The target is a bacterial phosphotyrosine protein phosphatase I domain-containing protein.

Target sequence: MNIHFVSYGHVFRSRLAEAYLKFLLRKHKNIQITSSGIKYEKEINGPIAWYAMKILVDHQLTPYMSDTPLITTKEILEKQDHVIFLDEASHDYSKKRLGYKDRKHDVWNVEYLPPEKTGSAASLDKDLFIIKRSEQIFKNIKEHCHRYSNDLSTSEIPYIESLY

Starting binder sequence: MTRKEALKEALEWYKKYHEERVESARKEIEKSKGDEDERELAEAILAEFIEEFSDFLEKLEEAI

Folding the sequences together gives this model.
């Protein structure tokens, strides 16, 4: 079973969602969990945003992070059994610009932190705010991952994609 | 690329980011000469950022 997360920048939300779901499902050998991004810009935010890496380290999740970033393509999306878009923008882009023909998918609507603002010469107040805000967003990601994991383990929800 | 190599690359990127942010903040504090209360607040925020980010860098290095 192939599960794939998509976010816009691929430096925060999709990286945390992938790592945390891999941790939750670590005993399920036939589940493959990957992620990609619409517009990955390593030079602006780093290979992973520093506040995302801080969370991975603080929560002992570095063993579950991806080591190779992926740019979202139609070919990648068509290989997946379930695609989880972290916001509407990444879903809309995939349909309208990448030609993704909606298969089994969800949109979690996880708050995003704009990469340009976090990578700029922002004030120090903004940096400390990002530490707190990123932990709040990670809590939301964990809640989504737990619900998703529970739904997979029940016989009552074999397919989430019944809507299309 | 291995997981260890990816983490080392990221660590170097964050060290550079940290140095640049601290340098920028010190220049901003120097420009605000003349308001002691604002300067004290800015220095406290800078100290908190340095502590948080240095702790992060140390933990990241240990995870490699």
């Amino acid at each position: 079973m192939n599960i794939h997360f998509v976010s816009y920048g691929h430096v925060f939300r999709s990286r945390l969602a992938e790592a945390y779901l891999k941790f939750l499902l670590r005993k399920h050998k036939n589940i493959q969990i990957t992620s990609s991004g619409i517009k990955y810009e390593k030079e602006i935010n780093g290979p992973i945003a520093w506040y995302a890496m801080k969370i991975l380290v603080d929560h002992q999740l570095t063993p579950y992070m991806s080591d190779t970033p992926l740019i979202t393509t139609k070919e990648i999306l068509e290989k997946q059994d379930h695609v989880i878009f972290l916001d509407e923008a990444s879903h809309d882009y995939s349909k309208k610009r990448l030609g993704y023909k909606d298969r089994k998918h969800d949109v979690w609507n996880v708050e995003y932190l704009p990469p340009e603002k976090t990578g700029s010469a922002a004030s120090l107040d903004k940096d400390l705010f990002i530490i707190k805000r990123s932990e709040q967003i990670f809590k939301n990601i964990k809640e989504h991952c737990h619900r998703y994991s529970n739904d997979l383990s029940t016989s009552e929800i074999p397919y989430i994609e019944s809507l299309y | 690329m291995t997981r260890k190599e990816a983490l080392k690359e990221a660590l170097e990127w964050y060290k550079k980011y940290h140095e640049e942010r601290v340098e920028s903040a010190r220049k901003e504090i120097e420009k605000s000469k003349g308001d002691e209360d604002e300067r004290e607040l800015a220095e406290a925020i800078l100290a908190e950022f340095i502590e948080e980010f240095s702790d992060f860098l140390e933990k990241l290095e240990e995870a490699i």

All structures and binding outcomes described here are computed predictions, not measurements.

Design 1 makes Y17L, R21Y, F53M and K59I in the starting binder, the initial reference. In helix 1, Tyr17 hydrogen-bonds to target Trp50 and Asp127, and Arg21 forms a salt bridge with Asp127. In helix 2, Phe53 rests against target Trp50 and Lys59 pairs with Asp58. The prediction is a large regression from the reference. No reliable bound arrangement emerges, perhaps because several polar anchors disappear together.

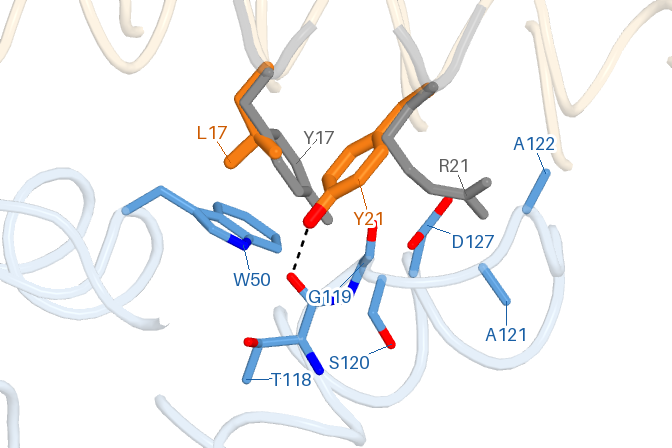
R21Y and Y17L near target Trp50 and Asp127, with old side chains in gray, new ones in orange and target residues in blue. Dashes in these pictures mark polar contacts in a single prediction; only those that persist from model to model count as bonds in the text.

Design 2 introduces A10T and Y17E. Binder Ala10 only grazes target Pro47 and Met53, while Tyr17 links Trp50 and Asp127. The computed verdict is a loss. Thr10 meets target Pro47, but Glu17 finds no stable partner. A carboxylate probably suits this site poorly, offering no ring to Trp50 and like charge to Asp127.

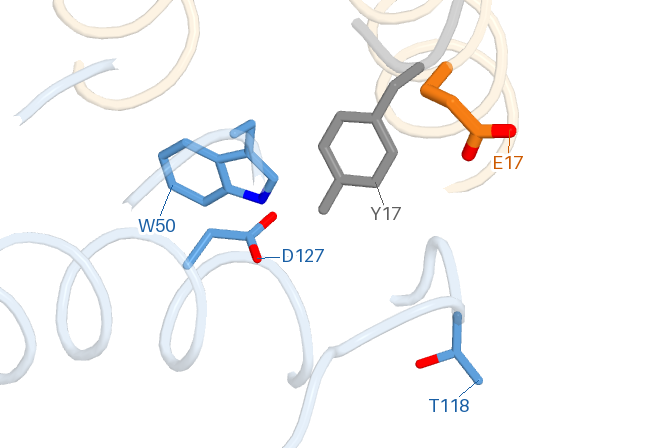
Y17E with target Trp50, Thr118 and Asp127.

Design 3 combines A6F, in helix 1 against target Asp67, with E52K, in helix 2 against target Ile131. This variant is predicted to bind more tightly than the reference. Phe6 reaches target Pro47, Ile48 and Met65 as well as Asp67, while Lys52 keeps the Ile131 contact. The ring plausibly covers a nonpolar patch beyond alanine's reach, although neither change is tested alone. Both carry forward as the new reference.

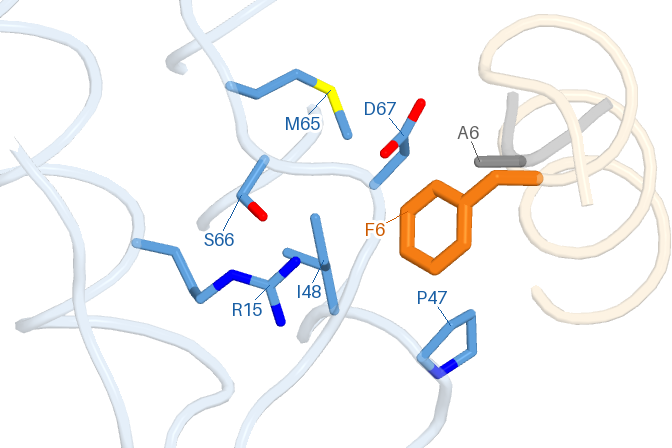
A6F with target Pro47, Ile48, Met65 and Asp67.

Design 4 makes R21K and K59I. Binder Arg21 bonds to target Asp127, Ser123 and the Lys117 backbone; Lys59 contacts Val57 and pairs with Asp58. The model indicates a regression from the reference. Lys21 retains the Asp127 salt bridge but loses the backbone hydrogen bonds, and Ile59 keeps only target Val57. Either that thinner network or the missing Asp58 pairing could be responsible.

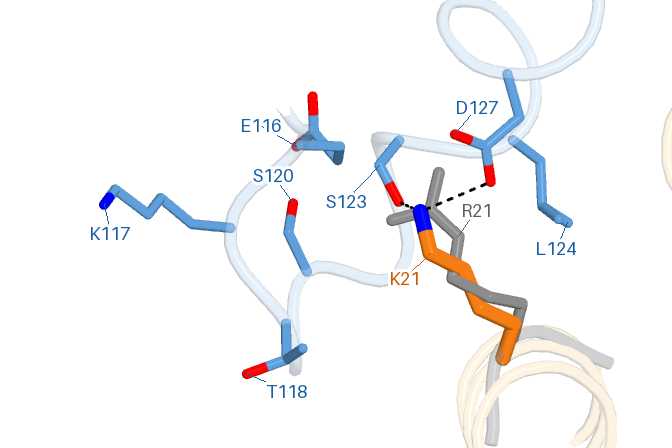
R21K with target Lys117, Ser123 and Asp127.

Design 5 carries Y14D, E28K, E48M and L60R. Binder Tyr14 lies against target Ile48, Ala49, Trp50 and Met53; Glu28 touches Ser120, Glu48 touches Leu128, and Leu60 covers Met53 and Val57. The predicted result is a large loss. Asp14 retains only target Trp50 and Arg60 only Met53, while Lys28 disengages and Met48 shifts to Leu124. Placing two charges on a largely nonpolar surface is a likely cause.

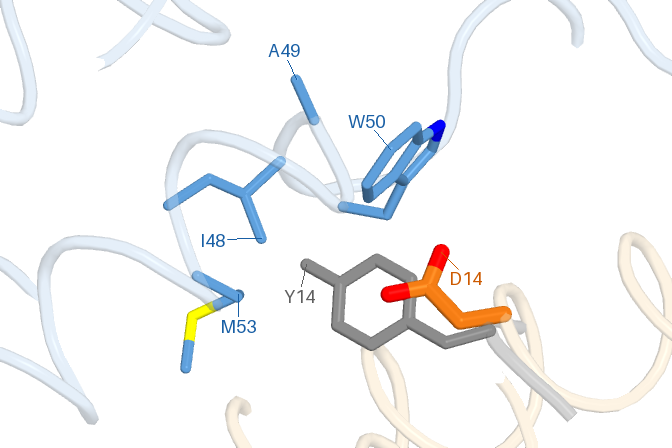
Y14D with target Ile48, Ala49, Trp50 and Met53.

Design 6 pairs A10Y with Y17L, replacing the binder's small alanine near target Pro47 and its tyrosine bonded to Trp50 and Asp127. It is expected to bind less tightly than the reference. Tyr10 adds packing and hydrogen bonds to the target backbone at Ile48 and Trp50, but Leu17 touches only Thr118. The additions may not repay the loss of Tyr17, or the new ring may displace its neighbors.

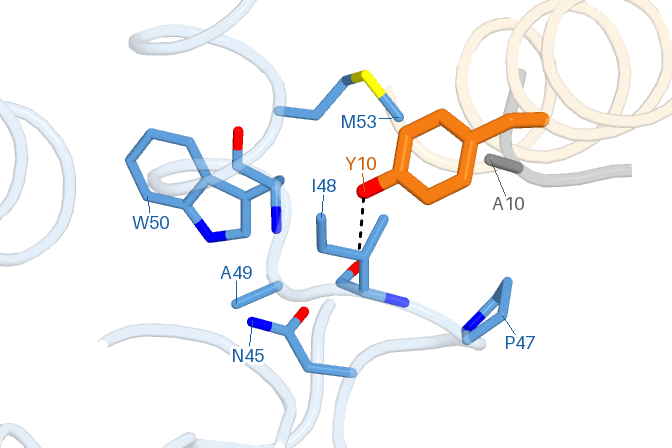
A10Y with target Pro47, Ile48, Trp50 and Met53.

Design 7 introduces E9L, A10F, I45G and L60F. Binder Glu9 pairs with target Lys42, Ala10 sits near Pro47, Ile45 contacts Leu124 and Asp125, and Leu60 contacts Met53 and Val57. Modelling gives a large regression. Leu9 and Phe10 both meet target Pro47, and Phe60 keeps leucine's partners, but the salt bridge and the binder's Tyr14 hydrogen bond vanish. Crowding at position 10 may contribute, as may Gly45, which offers little contact and tends to destabilize helices.

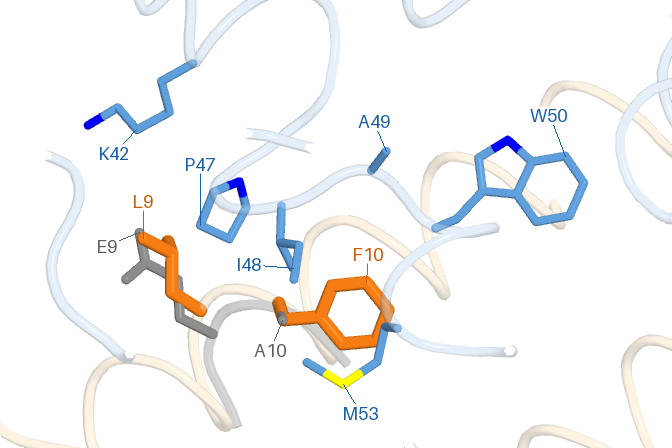
A10F and E9L with target Lys42, Pro47, Trp50 and Met53.

Design 8 makes F49H and K52Q in helix 2, where Phe49 lies against target Leu124 and Asp127, and Lys52 against Ile131. The computed verdict is neutral, so the reference stays. His49 keeps both partners and hydrogen-bonds to target Asp127, while Gln52 adds Leu128. Binder Tyr17 loses its own bond to Asp127, suggesting an exchange of interactions with no net benefit.

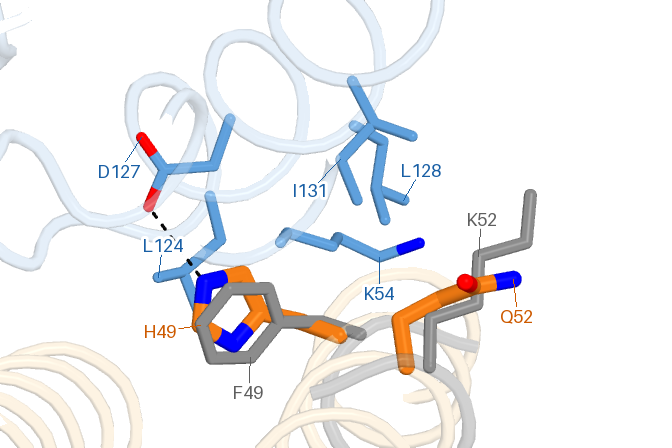
F49H and K52Q with target Leu124, Asp127, Leu128 and Ile131.

Design 9 combines L7K and W13Q. Binder Leu7 contacts target Met53 and Met65, and Trp13 lies along the stretch from Glu43 to Pro47. Binding is predicted to be weaker than for the reference. Lys7 makes only glancing contact, and Gln13 trades broad packing for a hydrogen bond to the target Gly46 backbone. Lysine is probably a poor partner for the methionines, though either change could matter.

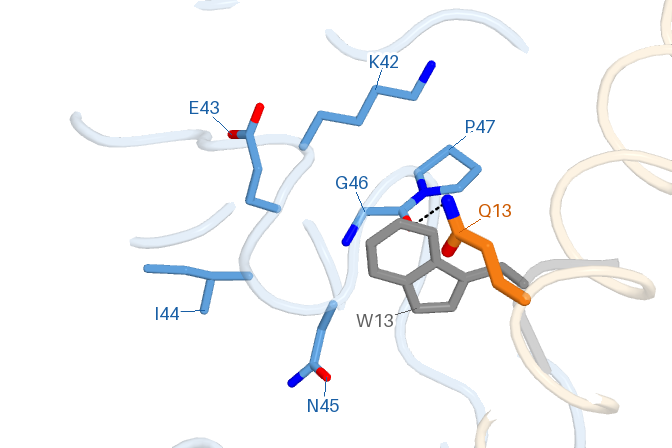
W13Q with target Glu43 through Pro47.

Design 10 carries R3E, I45E, E48L and F53N. Binder Arg3 hydrogen-bonds to target Thr62 and Asp67, while Ile45 meets Leu124 and Asp125, Glu48 meets Leu128, and Phe53 meets Trp50. The prediction is a large regression. The model cannot place this binder with confidence. Possible causes are new negative charges near target Asp67 and Asp125 and the removal of a ring beside Trp50.

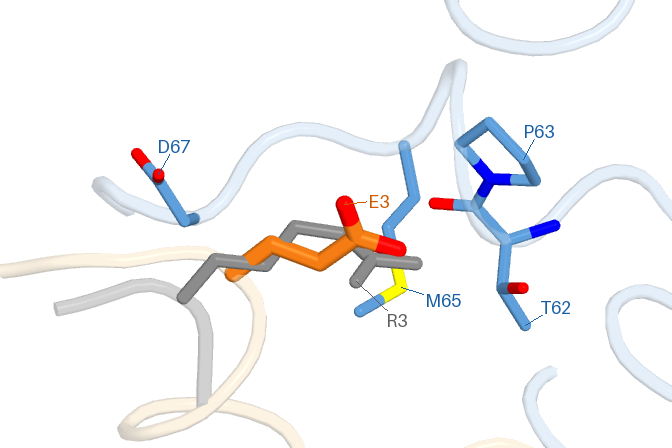
R3E with target Thr62, Pro63, Met65 and Asp67.

Design 11 introduces Y14F, E28R, K31E and I50L. Binder Tyr14 hydrogen-bonds to the target Ile48 backbone and Glu28 touches Ser120; Lys31 and Ile50 have no persistent target partners. The modelled outcome is neutral, and nothing carries forward. Phe14 preserves the packing from target Ile48 to Met53, Arg28 bonds to the Ala122 backbone, and the other two remain uninvolved. The ring at position 14 appears to matter more than its hydroxyl.

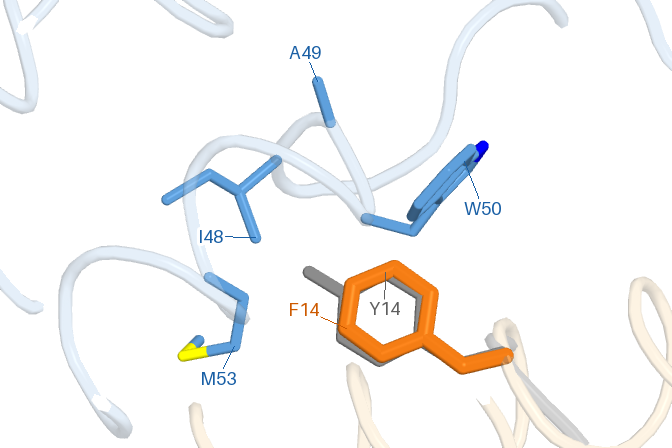
Y14F with target Ile48, Ala49, Trp50 and Met53.

Design 12 makes I45L and K52S. Binder Ile45 rests on target Leu124 and Asp125, and Lys52 on Ile131. The variant is expected to bind less well than the reference. Leu45 moves to target Leu128, and Ser52 scarcely reaches Ile131. Serine may be too short for this site, although the shift at position 45 could also contribute.

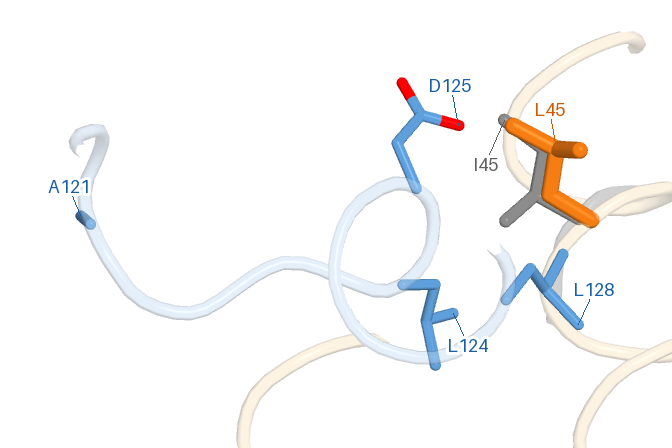
I45L with target Leu124, Asp125 and Leu128.

Design 13 combines Y14F, E28Q, I45L and F56Y. Binder Tyr14 contacts target Ile48, Ala49, Trp50 and Met53, Glu28 contacts Ser120, Ile45 contacts Leu124 and Asp125, and Phe56 contacts Met53 and Lys54. The computed result is a large regression. Phe14 and Tyr56 preserve their packing, Leu45 meets target Leu124 and Leu128, and Gln28 brushes Ala121. These contacts do not explain so large a drop; since design 11 tolerates Y14F, Leu45 and Tyr56 are likelier suspects.

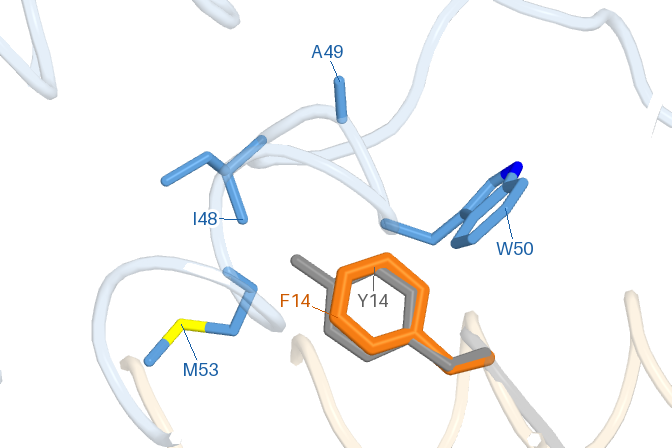
Y14F with target Ile48, Ala49, Trp50 and Met53.

Design 14 pairs R21W with E28V. Binder Arg21 ties target Asp127 to the region spanning Lys117 to Ser123, and Glu28 touches Ser120. The predicted verdict is a loss. Trp21 lies against target Leu124 and hydrogen-bonds to Asp127, while Val28 makes little contact. Binder Ala25 loses target Leu124, so the bulky indole may be disturbing the local fit.

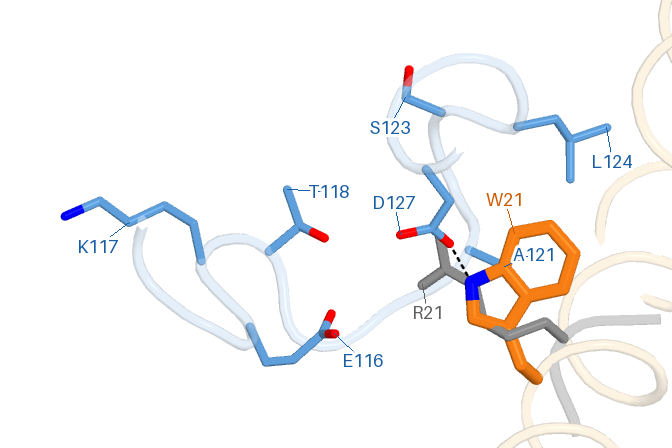
R21W with target Lys117, Ser123, Leu124 and Asp127.

Design 15 carries F6L, W13Y, H18R and F49W. Binder Phe6 covers target Pro47, Ile48, Met65 and Asp67; Trp13 follows Glu43 to Pro47, Phe49 meets Leu124 and Asp127, and His18 has no regular partner. Predicted binding is about equal to that of the reference, which is retained. Leu6 loses only target Ile48, Tyr13 hydrogen-bonds to the backbone of Glu43 to Asn45, Trp49 adds Leu128 and an Asp127 hydrogen bond, and Arg18 remains free. Broadly similar chemistry at the contacting positions probably preserves the fit.

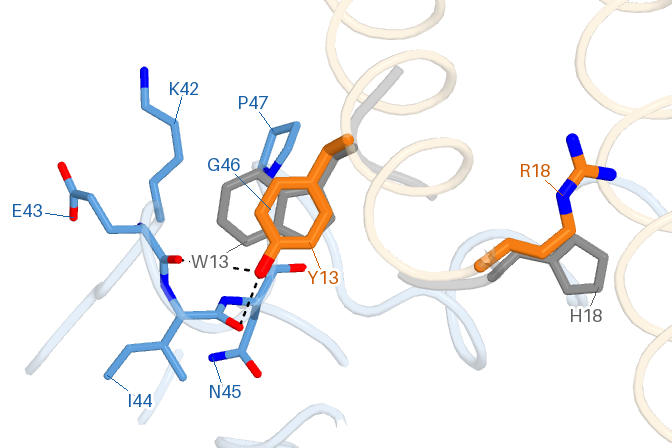
W13Y and H18R with target Lys42 through Pro47.

Design 16 introduces L7F, Y17F, R21T and F56I. Binder Leu7 contacts target Met53 and Met65, Tyr17 and Arg21 both bond to Asp127, and Phe56 contacts Met53 and Lys54. The model gives a large regression. Phe7 adds target Thr62, Ile56 exchanges Met53 for Trp50, Phe17 makes only packing contacts, and Thr21 bonds to the Gly119 backbone. Leaving target Asp127 without either polar partner is a plausible cause.

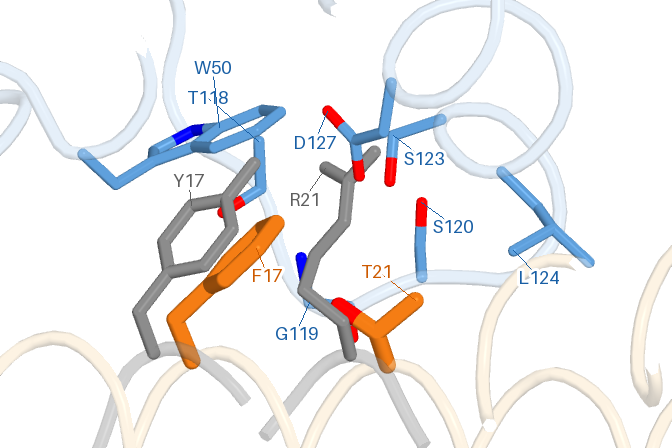
R21T and Y17F with target Trp50, Gly119 and Asp127.

Design 17 makes E28D and E48D, shortening binder glutamates that touch target Ser120 and Leu128, respectively. The computed verdict is neutral, leaving the reference in place. Asp28 largely withdraws from target Ser120, while Asp48 keeps Leu128. Charge is conserved, and side-chain length seems to matter little here.

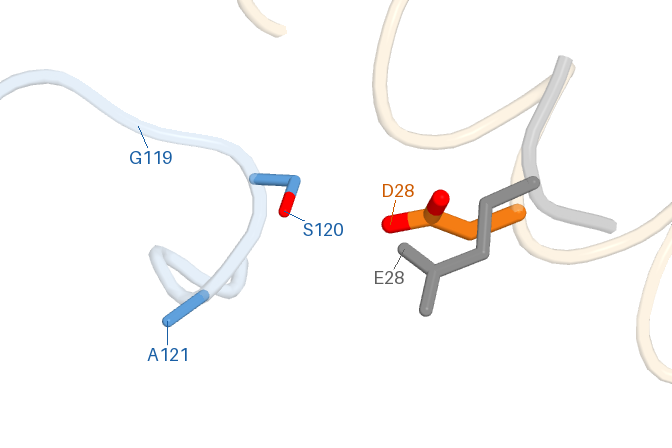
E28D with target Gly119, Ser120 and Ala121.

Design 18 combines R21H and E28K. Binder Arg21 bonds to target Lys117, Ser123 and Asp127, and Glu28 touches Ser120. The variant is predicted to bind about as well as the reference and is not adopted. His21 hydrogen-bonds to target Asp127, Lys28 skims Ala121, and binder Ile45 and Phe49 gain Leu128. Lysine and tryptophan at position 21 also engage Asp127 in designs that fare worse, so that contact alone does not explain the tolerance.

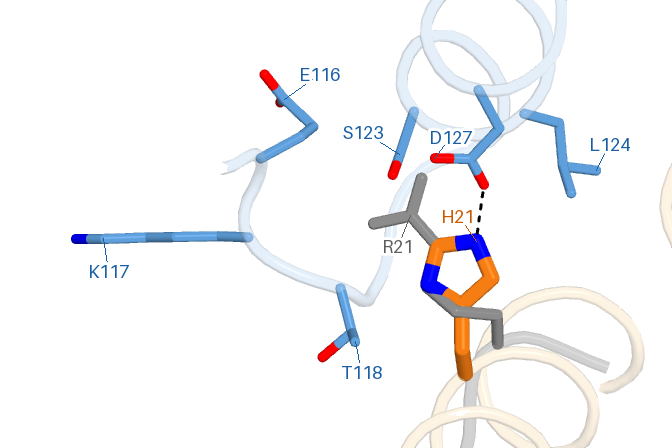
R21H with target Lys117, Ser123 and Asp127.

Design 19 carries L7M, W13R, E28T and I45T. Binder Leu7 contacts target Met53 and Met65, Trp13 lies along Glu43 to Pro47, Glu28 touches Ser120, and Ile45 meets Leu124 and Asp125. The prediction is an improvement on the reference. Arg13 forms a salt bridge with target Glu43 and hydrogen-bonds to the Lys42 and Gly46 backbone. Met7 contacts target Thr62 and Met65, Thr45 keeps Leu124, and Thr28 has no lasting partner. Binder Arg21 also gains a salt bridge with target Glu116. The added charge pairing may explain the gain, but no change is isolated. All four are kept.

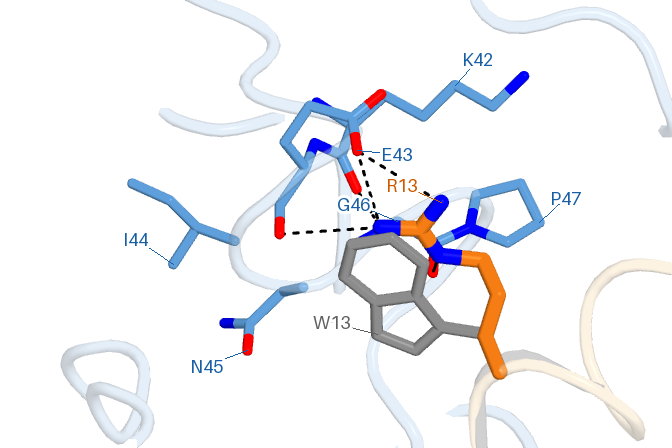
W13R with target Lys42, Glu43 and Gly46.

Design 19 is the best overall, with a confidently predicted interface. It differs from the start by A6F, L7M, W13R, E28T, I45T and E52K.

Final binder sequence: MTRKEFMKEALERYKKYHEERVESARKTIEKSKGDEDERELAEATLAEFIEKFSDFLEKLEEAI

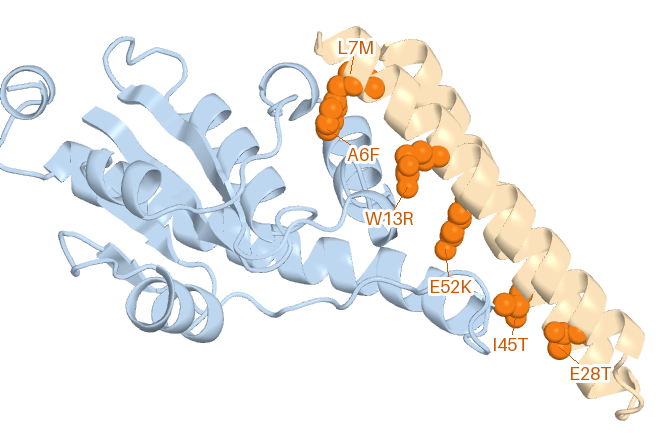
The final complex, with the target in pale blue, the binder in pale orange and side chains that differ from the start as orange spheres.

The predictions favor a nonpolar core flanked by polar anchors, although each position is judged from combined changes. Around target Trp50, Met53 and Val57, they favor binder rings at 14, 17, 53 and 56, with Leu60 alongside. The target patch at Pro47 and Met65 suits a sizeable nonpolar residue at binder position 6, methionine or leucine at 7, and alanine at 10. Near target Leu124 and Ile131, the preferred binder residues are threonine or isoleucine at 45, an aromatic side chain at 49 and a long one at 52.

Among the polar contacts, the models favor binder Tyr17 and Arg21 facing target Asp127, with histidine tolerated at 21. They also favor binder Arg13 by target Glu43, Glu9 by Lys42 and Arg3 by Asp67, while binder position 28 appears permissive. Predicted binding is poorer in designs that put charges at binder positions 7, 14 or 60, place acids near the target's aspartates, enlarge Ala10, or replace Tyr17.